The target is thioredoxin: MIDVKDANFDAEVIAKSKTVPVLVDFWAAWCGPCRMLGPVLEKLETDFAGKFILAKVNVDENMAVASKYAIMSIPNVKLFRNGEIIDQFVGALAEEAVKKFLSKHL

The starting binder is a nanobody, numbered sequentially along its chain: EVQLVESGGGLVQAGGSLRLSCAASGFTLSDYFSGWYRQAPGKQRVVVASIFISGTTLYPDSVKGRFTISRDNAKNTVYLQMNSLKPEDTAVYYCAKTDLYDPGKYHWGQGTQVTVSS

Predicted structure:
Amino acid sequence: MIDVKDANFDAEVIAKSKTVPVLVDFWAAWCGPCRMLGPVLEKLETDFAGKFILAKVNVDENMAVASKYAIMSIPNVKLFRNGEIIDQFVGALAEEAVKKFLSKHL
Amino acid sequence: EVQLVESGGGLVQAGGSLRLSCAASGFTLSDYFSGWYRQAPGKQRVVVASIFISGTTLYPDSVKGRFTISRDNAKNTVYLQMNSLKPEDTAVYYCAKTDLYDPGKYHWGQGTQVTVSS
Repeated sequence: MIDVKDANFDAEVIAKSKTVPVLVDFWAAWCGPCRMLGPVLEKLETDFAGKFILAKVNVDENMAVASKYAIMSIPNVKLFRNGEIIDQFVGALAEEAVKKFLSKHL
Repeated sequence: EVQLVESGGGLVQAGGSLRLSCAASGFTLSDYFSGWYRQAPGKQRVVVASIFISGTTLYPDSVKGRFTISRDNAKNTVYLQMNSLKPEDTAVYYCAKTDLYDPGKYHWGQGTQVTVSS
């Protein structure tokens, strides 16, 4: 899991997604559902054993990236491959739903 | 009963300004994500400003520096101040809100037309 900022988003997400898919979680500290989803994503990163990288972007601290991706609501999760979003979801999904989402692409 | 009512649209010359208002009823606006979208004829509806529960505001590059979203909690109203308007800003503008616990479900206002003449 990597905490990603405006300054390193291109390196840690765009560039890195050319070699391994990067799952980006747009979140904020005040967001209760975000706090429920975060641990699920971290567990699945471990369970998938390097098949994807989890990147977390705090939207209150990283407004340039959040604006670029038109984030209107959170939690907002986007899967990047080869510098492009290949799938996404909004809201705190249960672990089994997130597994199904990931398995579709990994 | 959840309602969002937009007002303040109209015809304005390029370089001019407009202030849109969105009066919310049936809920406390500051407890939700809210924002402004626009839809030009034949185009998809796109976000032009959002304000999070925390007060954080986000803008796409196309309007950044020209548009400002703000919220008046006492009036349960969200605003869009639009400055330096261009003909490409011509669209129907919609106020929207979505819930923290059901963020895929949007409630929309009826829309207000903004027309920017050259």

All structures and binding outcomes here are computed predictions, with no experiment behind them.

## Round 1: CDR1 and CDR3

We begin with Tyr32→His, Phe33→Ile, Thr98→Ser and Lys105→Asp in the binder. Phe33 rests against the target's Trp30, Ser73 and Ile74, Thr98 grazes its Ser73, and the other two make no lasting contact. Is this variant predicted to bind worse than the start?

No, it is predicted to bind better, and all four edits carry forward. Ile33 lies against the target's Trp30 and Met72, while Ser98, Tyr106 and the backbone of Pro103 all gain hydrogen bonds to the target's Ser73. That network may outweigh the packing lost at binder Ser50 and Phe52, though no single edit can take the credit.

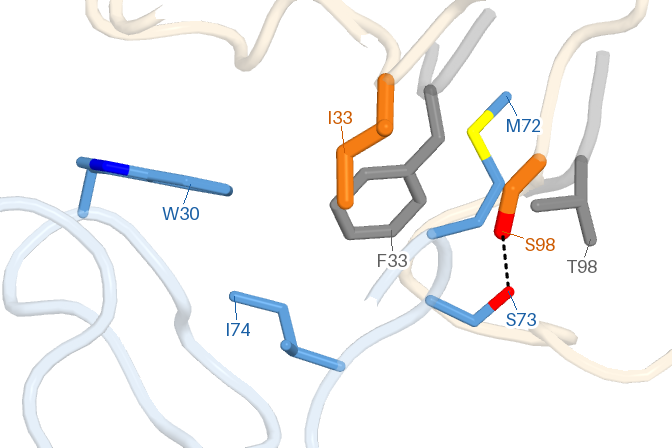
Phe33→Ile and Thr98→Ser, with old side chains in gray, new ones in orange, and target Trp30, Met72, Ser73 and Ile74 in blue. Each close-up shows one of several predicted models, with close polar atoms joined by dashes; the text counts only contacts that most of the models share.

## Round 2: Position 57

In CDR2, Thr57 only brushes the target's Met63. Would you expect Thr57→Lys to make a weaker binder than the best design so far?

Not weaker, just about equivalent in the prediction, so the edit is not kept. Lysine also only brushes Met63, which suggests this position contributes little.

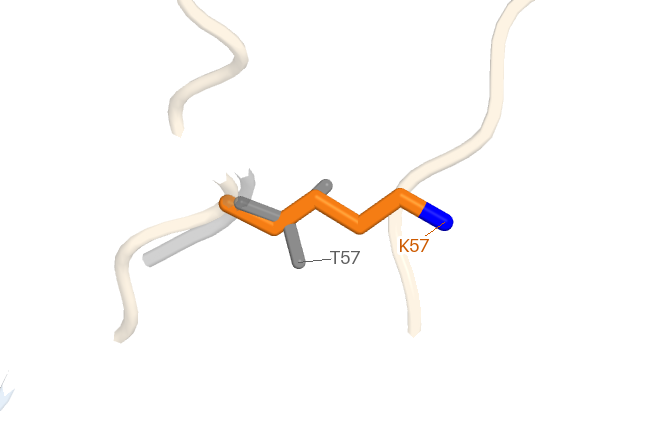
Thr57→Lys, with no target residue near enough to draw.

## Round 3: Four aromatic rings

Now take Ile33→Phe, Ile53→Trp, Thr56→Tyr and Gly104→Tyr. On the target, both isoleucines touch Trp30, Thr56 hydrogen-bonds to Asp60, and Gly104 grazes Val90. Do these edits improve or spoil predicted binding?

They spoil it badly, and the binder can no longer be placed reliably. With no new contacts to read, we can only infer that the rings crowd the interface or cost the bond to Asp60.

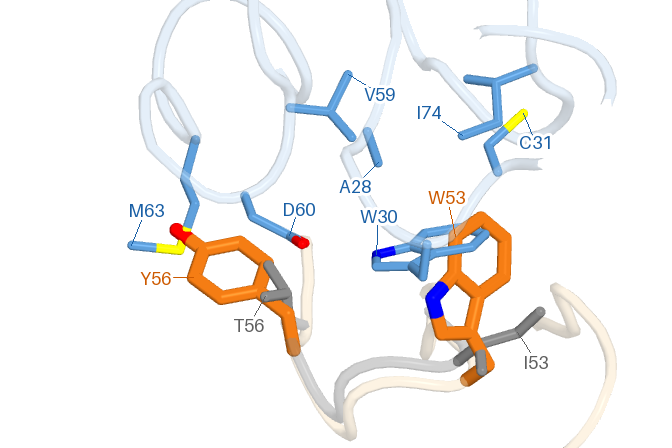
Thr56→Tyr and Ile53→Trp, overlaid on the earlier pose near target Trp30, Asp60 and Met63.

## Round 4: All three loops

Next come Ile33→Tyr, Ile53→Leu, Ser98→Tyr and Leu100→Asp. The isoleucines meet the target's Trp30, Ser98 bonds to its Ser73, and Leu100 covers its Cys31 and Pro33. Is predicted binding lost?

Yes, it declines steeply, leaving no dependable pose. Tyrosine may be too large for serine's place, and aspartate would bring charge to a nonpolar patch, but we cannot separate the effects.

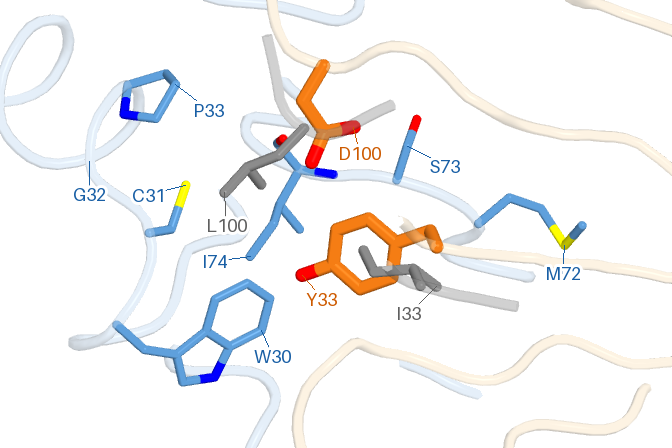
Leu100→Asp and Ile33→Tyr beside target Trp30, Cys31, Pro33 and Met72.

## Round 5: Positions 53 and 103

Consider Ile53→Lys with Pro103→Gly. Ile53 leans on the target's Trp30, while Pro103 sits against its Val90 and Gly91 and makes a backbone hydrogen bond to its Ser73. Is this variant predicted to bind worse than the best design so far?

Yes, far worse, and its placement is uncertain. Trading rigid proline for flexible glycine could loosen CDR3, and lysine may cover the tryptophan less well than a compact hydrophobic group.

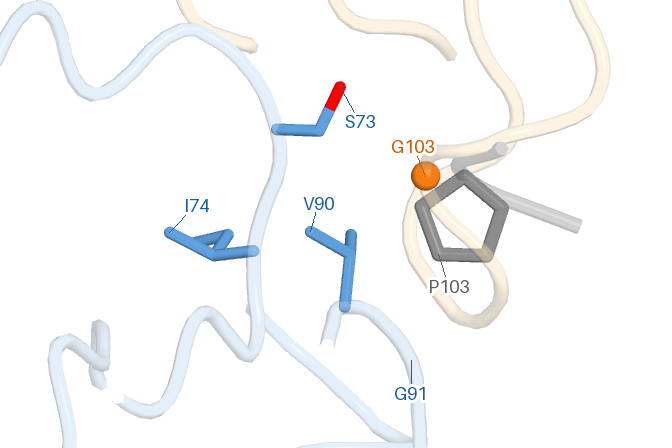
Pro103→Gly with target Ser73, Ile74, Val90 and Gly91.

## Round 6: Positions 33 and 50

Binder Ile33 contacts the target's Trp30 and Met72, and Ser50 just reaches its Ile71 and Met72. Can you tell whether Ile33→Thr with Ser50→Gln makes a weaker binder in the prediction?

Yes, a much weaker one is predicted, with no trustworthy pose. Threonine offers less nonpolar surface than isoleucine, and the longer glutamine may not fit beside these hydrophobic target residues.

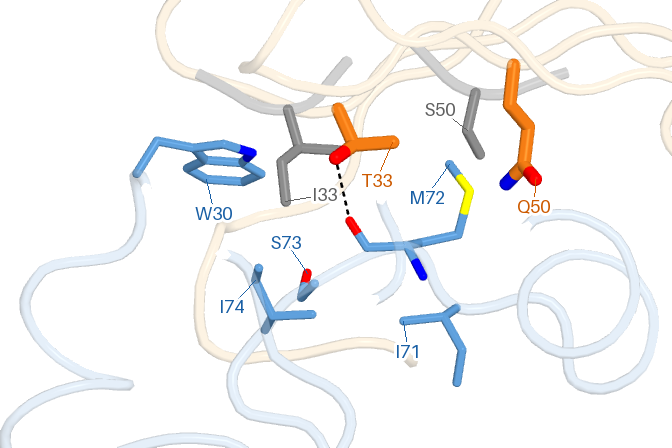
Ile33→Thr and Ser50→Gln near target Trp30, Ile71 and Met72.

## Round 7: Exchanging polarity

Ile33→Asn and Leu100→Gln put amides where the binder touches the target's Trp30, Met72, Cys31 and Pro33. Alongside them, Thr56→Val and Ser98→Ala replace the residues bonding to its Asp60 and Ser73. Does this tend to improve or spoil modelled binding?

It spoils it severely, and no convincing complex emerges. A plausible reading is that the chemistry is mismatched twice over, with polar groups facing greasy surfaces and polar partners deprived of their hydroxyls.

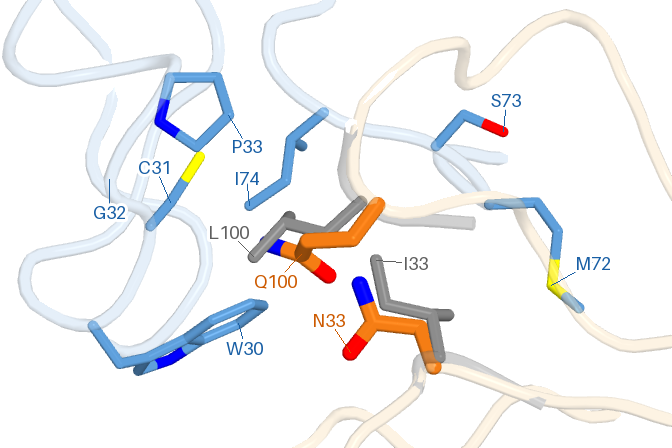
Ile33→Asn and Leu100→Gln, overlaid on the earlier pose by target Trp30, Cys31, Pro33 and Met72.

## Round 8: Moving a charge

Leu100→Asp and Asp102→Ser shift a negative charge along CDR3. Leu100 lies on the target's Cys31 and Pro33, whereas Asp102 has no steady partner. Is binding expected to suffer?

Yes, predicted binding falls sharply, and the pose is unresolved. Since only the leucine was making steady contact, its replacement is the likelier cause, although this pair does not isolate it.

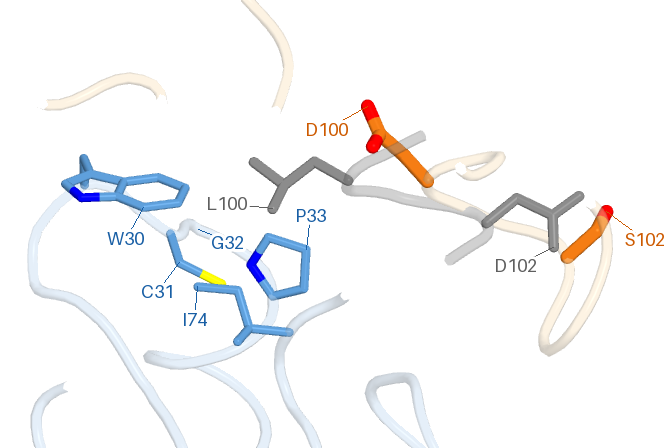
Leu100→Asp and Asp102→Ser, overlaid on the earlier pose near target Trp30, Cys31 and Pro33.

## Round 9: Position 106

In CDR3, Tyr106 presses against the target's Met72 and hydrogen-bonds to its Ser73. Is the Tyr106→Leu variant predicted to be worse at binding than the best design so far?

No, it is predicted to be better, and we keep it. Leucine scarcely reaches either residue, but binder Ile33 gains contact with target Ile74, and Ser98 now nestles against Ser73. Perhaps the smaller side chain lets its neighbours settle closer, since its own contacts do not explain the gain.

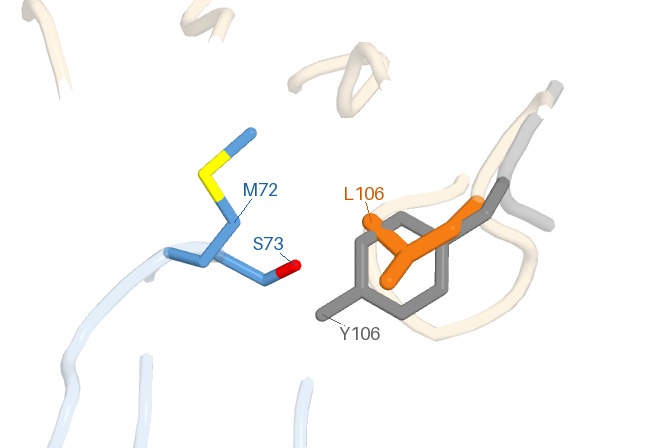
Tyr106→Leu beside target Met72 and Ser73.

## Round 10: Position 98

Binder Ser98 now both touches and hydrogen-bonds to the target's Ser73. Would you expect Ser98→Gly to make a weaker binder?

Yes, predicted binding is far weaker, with no reliable pose. This edit stands alone, so we can assign the loss to position 98. Removing the hydroxyl and freeing the backbone probably both contribute.

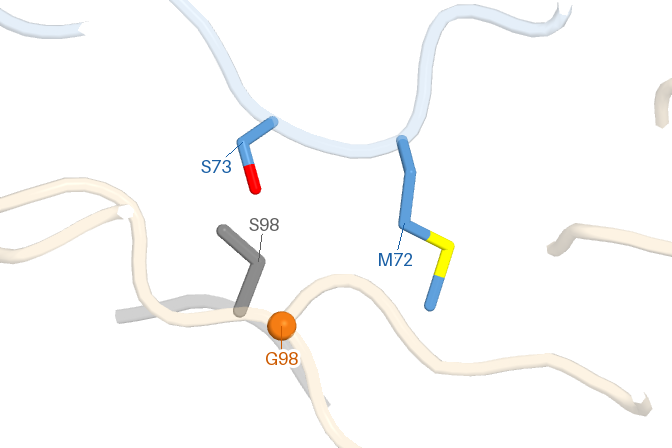
Ser98→Gly next to target Met72 and Ser73.

## Round 11: CDR2 and CDR3

Try Ser54→Met, Tyr59→Phe, Ser98→Ile and Pro103→Arg. All four old residues hydrogen-bond to the target: Ser54 to Trp30 and Asp60, the Tyr59 backbone to Ser67, and Ser98 and the Pro103 backbone to Ser73. Is predicted binding improved or spoiled?

It is badly spoiled, and the binder finds no clear placement. Phenylalanine could keep a backbone bond, so suspicion falls more on the lost serine hydroxyls and the bulky arginine.

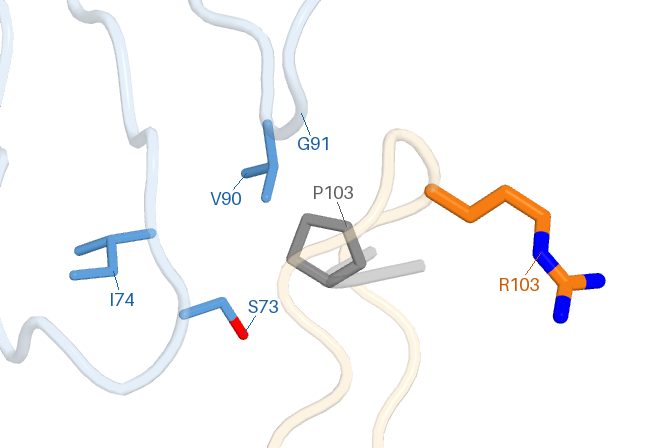
Pro103→Arg, overlaid on the earlier pose with target Ser73, Ile74, Val90 and Gly91.

## Round 12: Positions 58 and 101

Binder Leu58 fits against Met63, Ala66 and Ser67 on a target helix, and Tyr101 rests on the target's Pro33. Is predicted binding lost with Leu58→Phe and Tyr101→Trp?

Yes, it drops a long way, and no pose is credible. Both replacements offer ample nonpolar surface, so size or shape is the likely trouble, at either position or both.

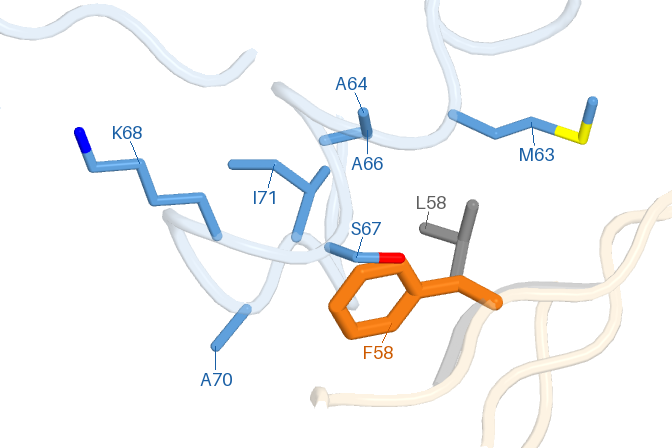
Leu58→Phe, overlaid on the earlier pose against target Met63, Ala66, Ser67 and Ile71.

## Round 13: Position 100

At this stage, Leu100 in CDR3 spans the target's Trp30, Cys31 and Pro33. Is the Leu100→Thr variant modelled as a worse binder than the best design so far?

Yes, it is modelled as far worse. Threonine only skims Pro33, and packing also disappears between binder Ser54, Thr56 and Tyr101 and target Trp30, Asp60 and Pro33, respectively. Leucine seems to act as an anchor whose loss is felt as far away as CDR2.

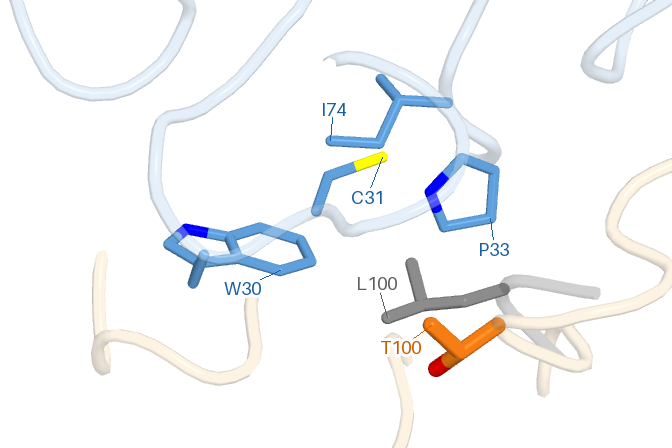
Leu100→Thr with target Trp30, Cys31, Pro33 and Ile74.

## Round 14: Two serines, a proline and a leucine

Here we have Ser54→Met, Ser98→Ala, Pro103→His and Leu106→Met. Ser54 bonds to the target's Trp30 and Asp60, Ser98 and Pro103 bond to its Ser73, and Leu106 lightly touches its Met72 and Ser73. Might this make a weaker predicted binder?

Yes, a far weaker one is predicted, without a settled pose. Neither methionine nor alanine can stand in for a hydroxyl, which may explain part of the loss.

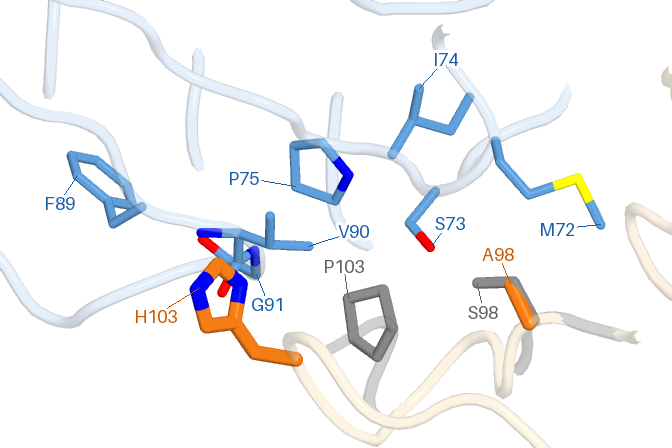
Pro103→His and Ser98→Ala, overlaid on the earlier pose near target Ser73, Val90 and Gly91.

## Round 15: Across the loops

The edits are Ile33→His, Thr56→Leu, Leu100→Tyr and Leu106→Thr. Ile33 and Leu100 both meet the target's Trp30, Thr56 bonds to its Asp60, and Leu106 grazes its Met72. Do they help or harm computed binding?

They harm it greatly, and the complex cannot be modelled with confidence. The rings may fit poorly around Trp30, and leucine at 56 has no hydroxyl to offer Asp60.

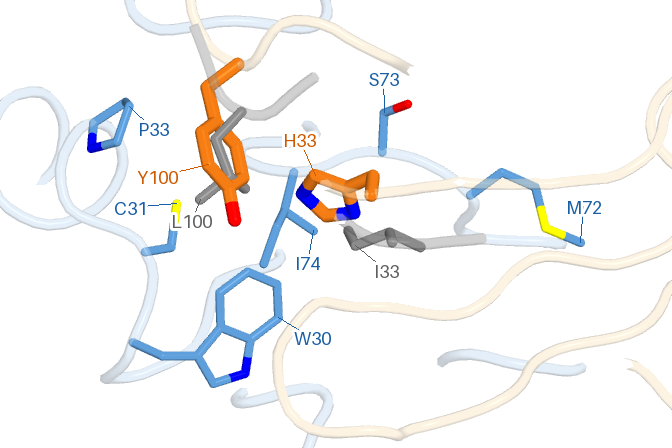
Ile33→His and Leu100→Tyr among target Trp30, Cys31, Pro33 and Met72.

## Round 16: Positions 29 and 104

Leu29 in CDR1 has no lasting target contact, and Gly104 in CDR3 just brushes the target's Val90. Is predicted binding lost with Leu29→Val and Gly104→Ile?

No, it gains, and both edits carry forward. Val29 still has no steady partner, Ile104 still only brushes Val90, and binder Ile33 loses its contact with target Ile74. The contacts do not explain the improvement, though stiffer loops are one possibility.

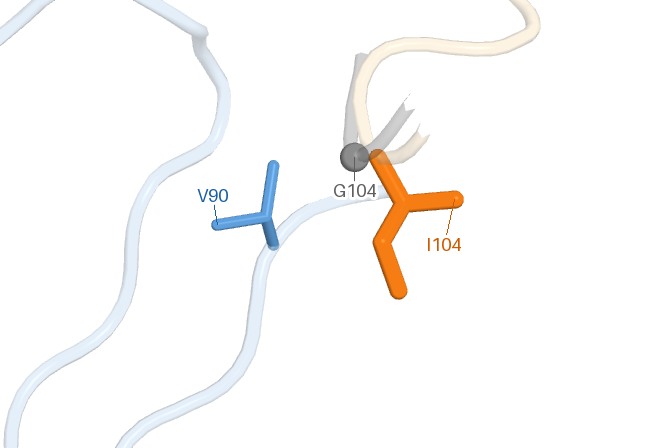
Gly104→Ile beside target Val90.

## Round 17: Positions 100 and 104

Now take Leu100→Trp with Ile104→Asp. Leu100 covers the target's Trp30, Cys31 and Pro33, and Ile104 skims its Val90. Is this variant predicted to bind worse than the best design so far?

Yes, much worse, with its position on the target in doubt. Tryptophan may overfill leucine's site, and a charge near Val90 may add to the cost.

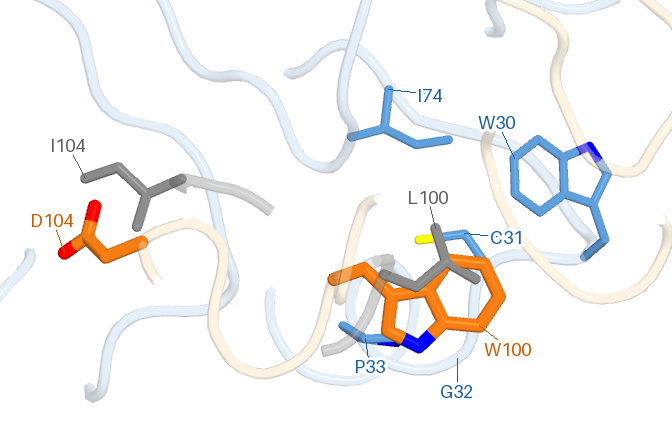
Leu100→Trp and Ile104→Asp with target Trp30, Cys31, Pro33 and Ile74.

## Round 18: Mostly CDR2

Consider Phe52→Glu, Thr56→Asp, Leu58→Thr and Ile104→Leu. On the target, Phe52 touches Trp30, Val59 and Ile71, Thr56 bonds to Asp60, Leu58 lies along the Met63 helix, and Ile104 grazes Val90. Would you expect a weaker binder?

Yes, the prediction is far weaker and gives no firm pose. The two new acids could repel Asp60, while CDR2 gives up much of its nonpolar surface.

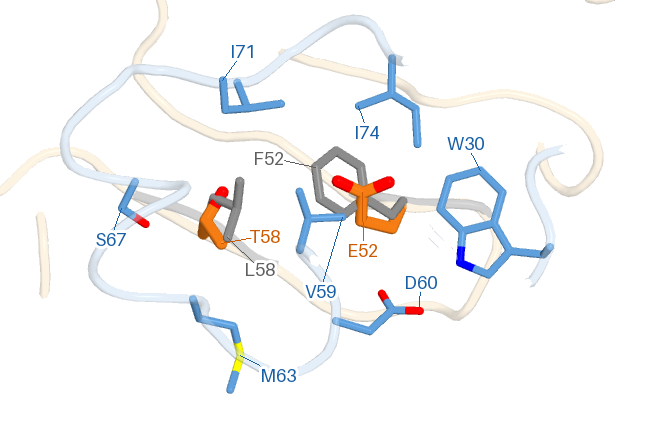
Leu58→Thr and Phe52→Glu, overlaid on the earlier pose by target Trp30, Val59, Met63 and Ile71.

## What does thioredoxin want from a binder?

The best design overall comes from round 16 and is predicted to bind far better than the start, with a confidently modelled interface. It carries Leu29→Val, Tyr32→His, Phe33→Ile, Thr98→Ser, Gly104→Ile, Lys105→Asp and Tyr106→Leu.

Its sequence is: EVQLVESGGGLVQAGGSLRLSCAASGFTVSDHISGWYRQAPGKQRVVVASIFISGTTLYPDSVKGRFTISRDNAKNTVYLQMNSLKPEDTAVYYCAKSDLYDPIDLHWGQGTQVTVSS

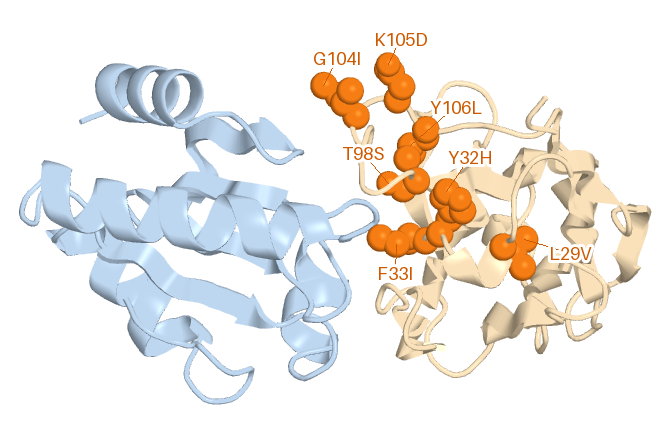
The final complex, with the target in pale blue, the binder in pale orange, and side chains that differ from the start as orange spheres.

The predictions favor a hydrophobic cluster around the target's Trp30, supplied by binder Ile33, Phe52, Ile53 and Leu100. Leu100 and Tyr101 cover the target's Pro33, Leu58 meets its Met63 helix, and Pro103 lies on its Val90 and Gly91. From the framework, Tyr37 and Val47 touch the target's Met72 and Ala70.

They also favor small hydroxyl side chains facing polar partners: Ser54 and Thr56 for the target's Asp60, and Ser98 for its Ser73. Single edits support serine over glycine at 98, leucine over threonine at 100, and leucine over tyrosine at 106. The other preferences rest on contacts and combined edits, so they are less certain.

The predictions disfavor combinations that put charged or polar groups at the hydrophobic contacts, strip away those hydroxyls, or add larger rings where side chains already fit. They favor keeping that core intact and exploring its lightly engaged edges.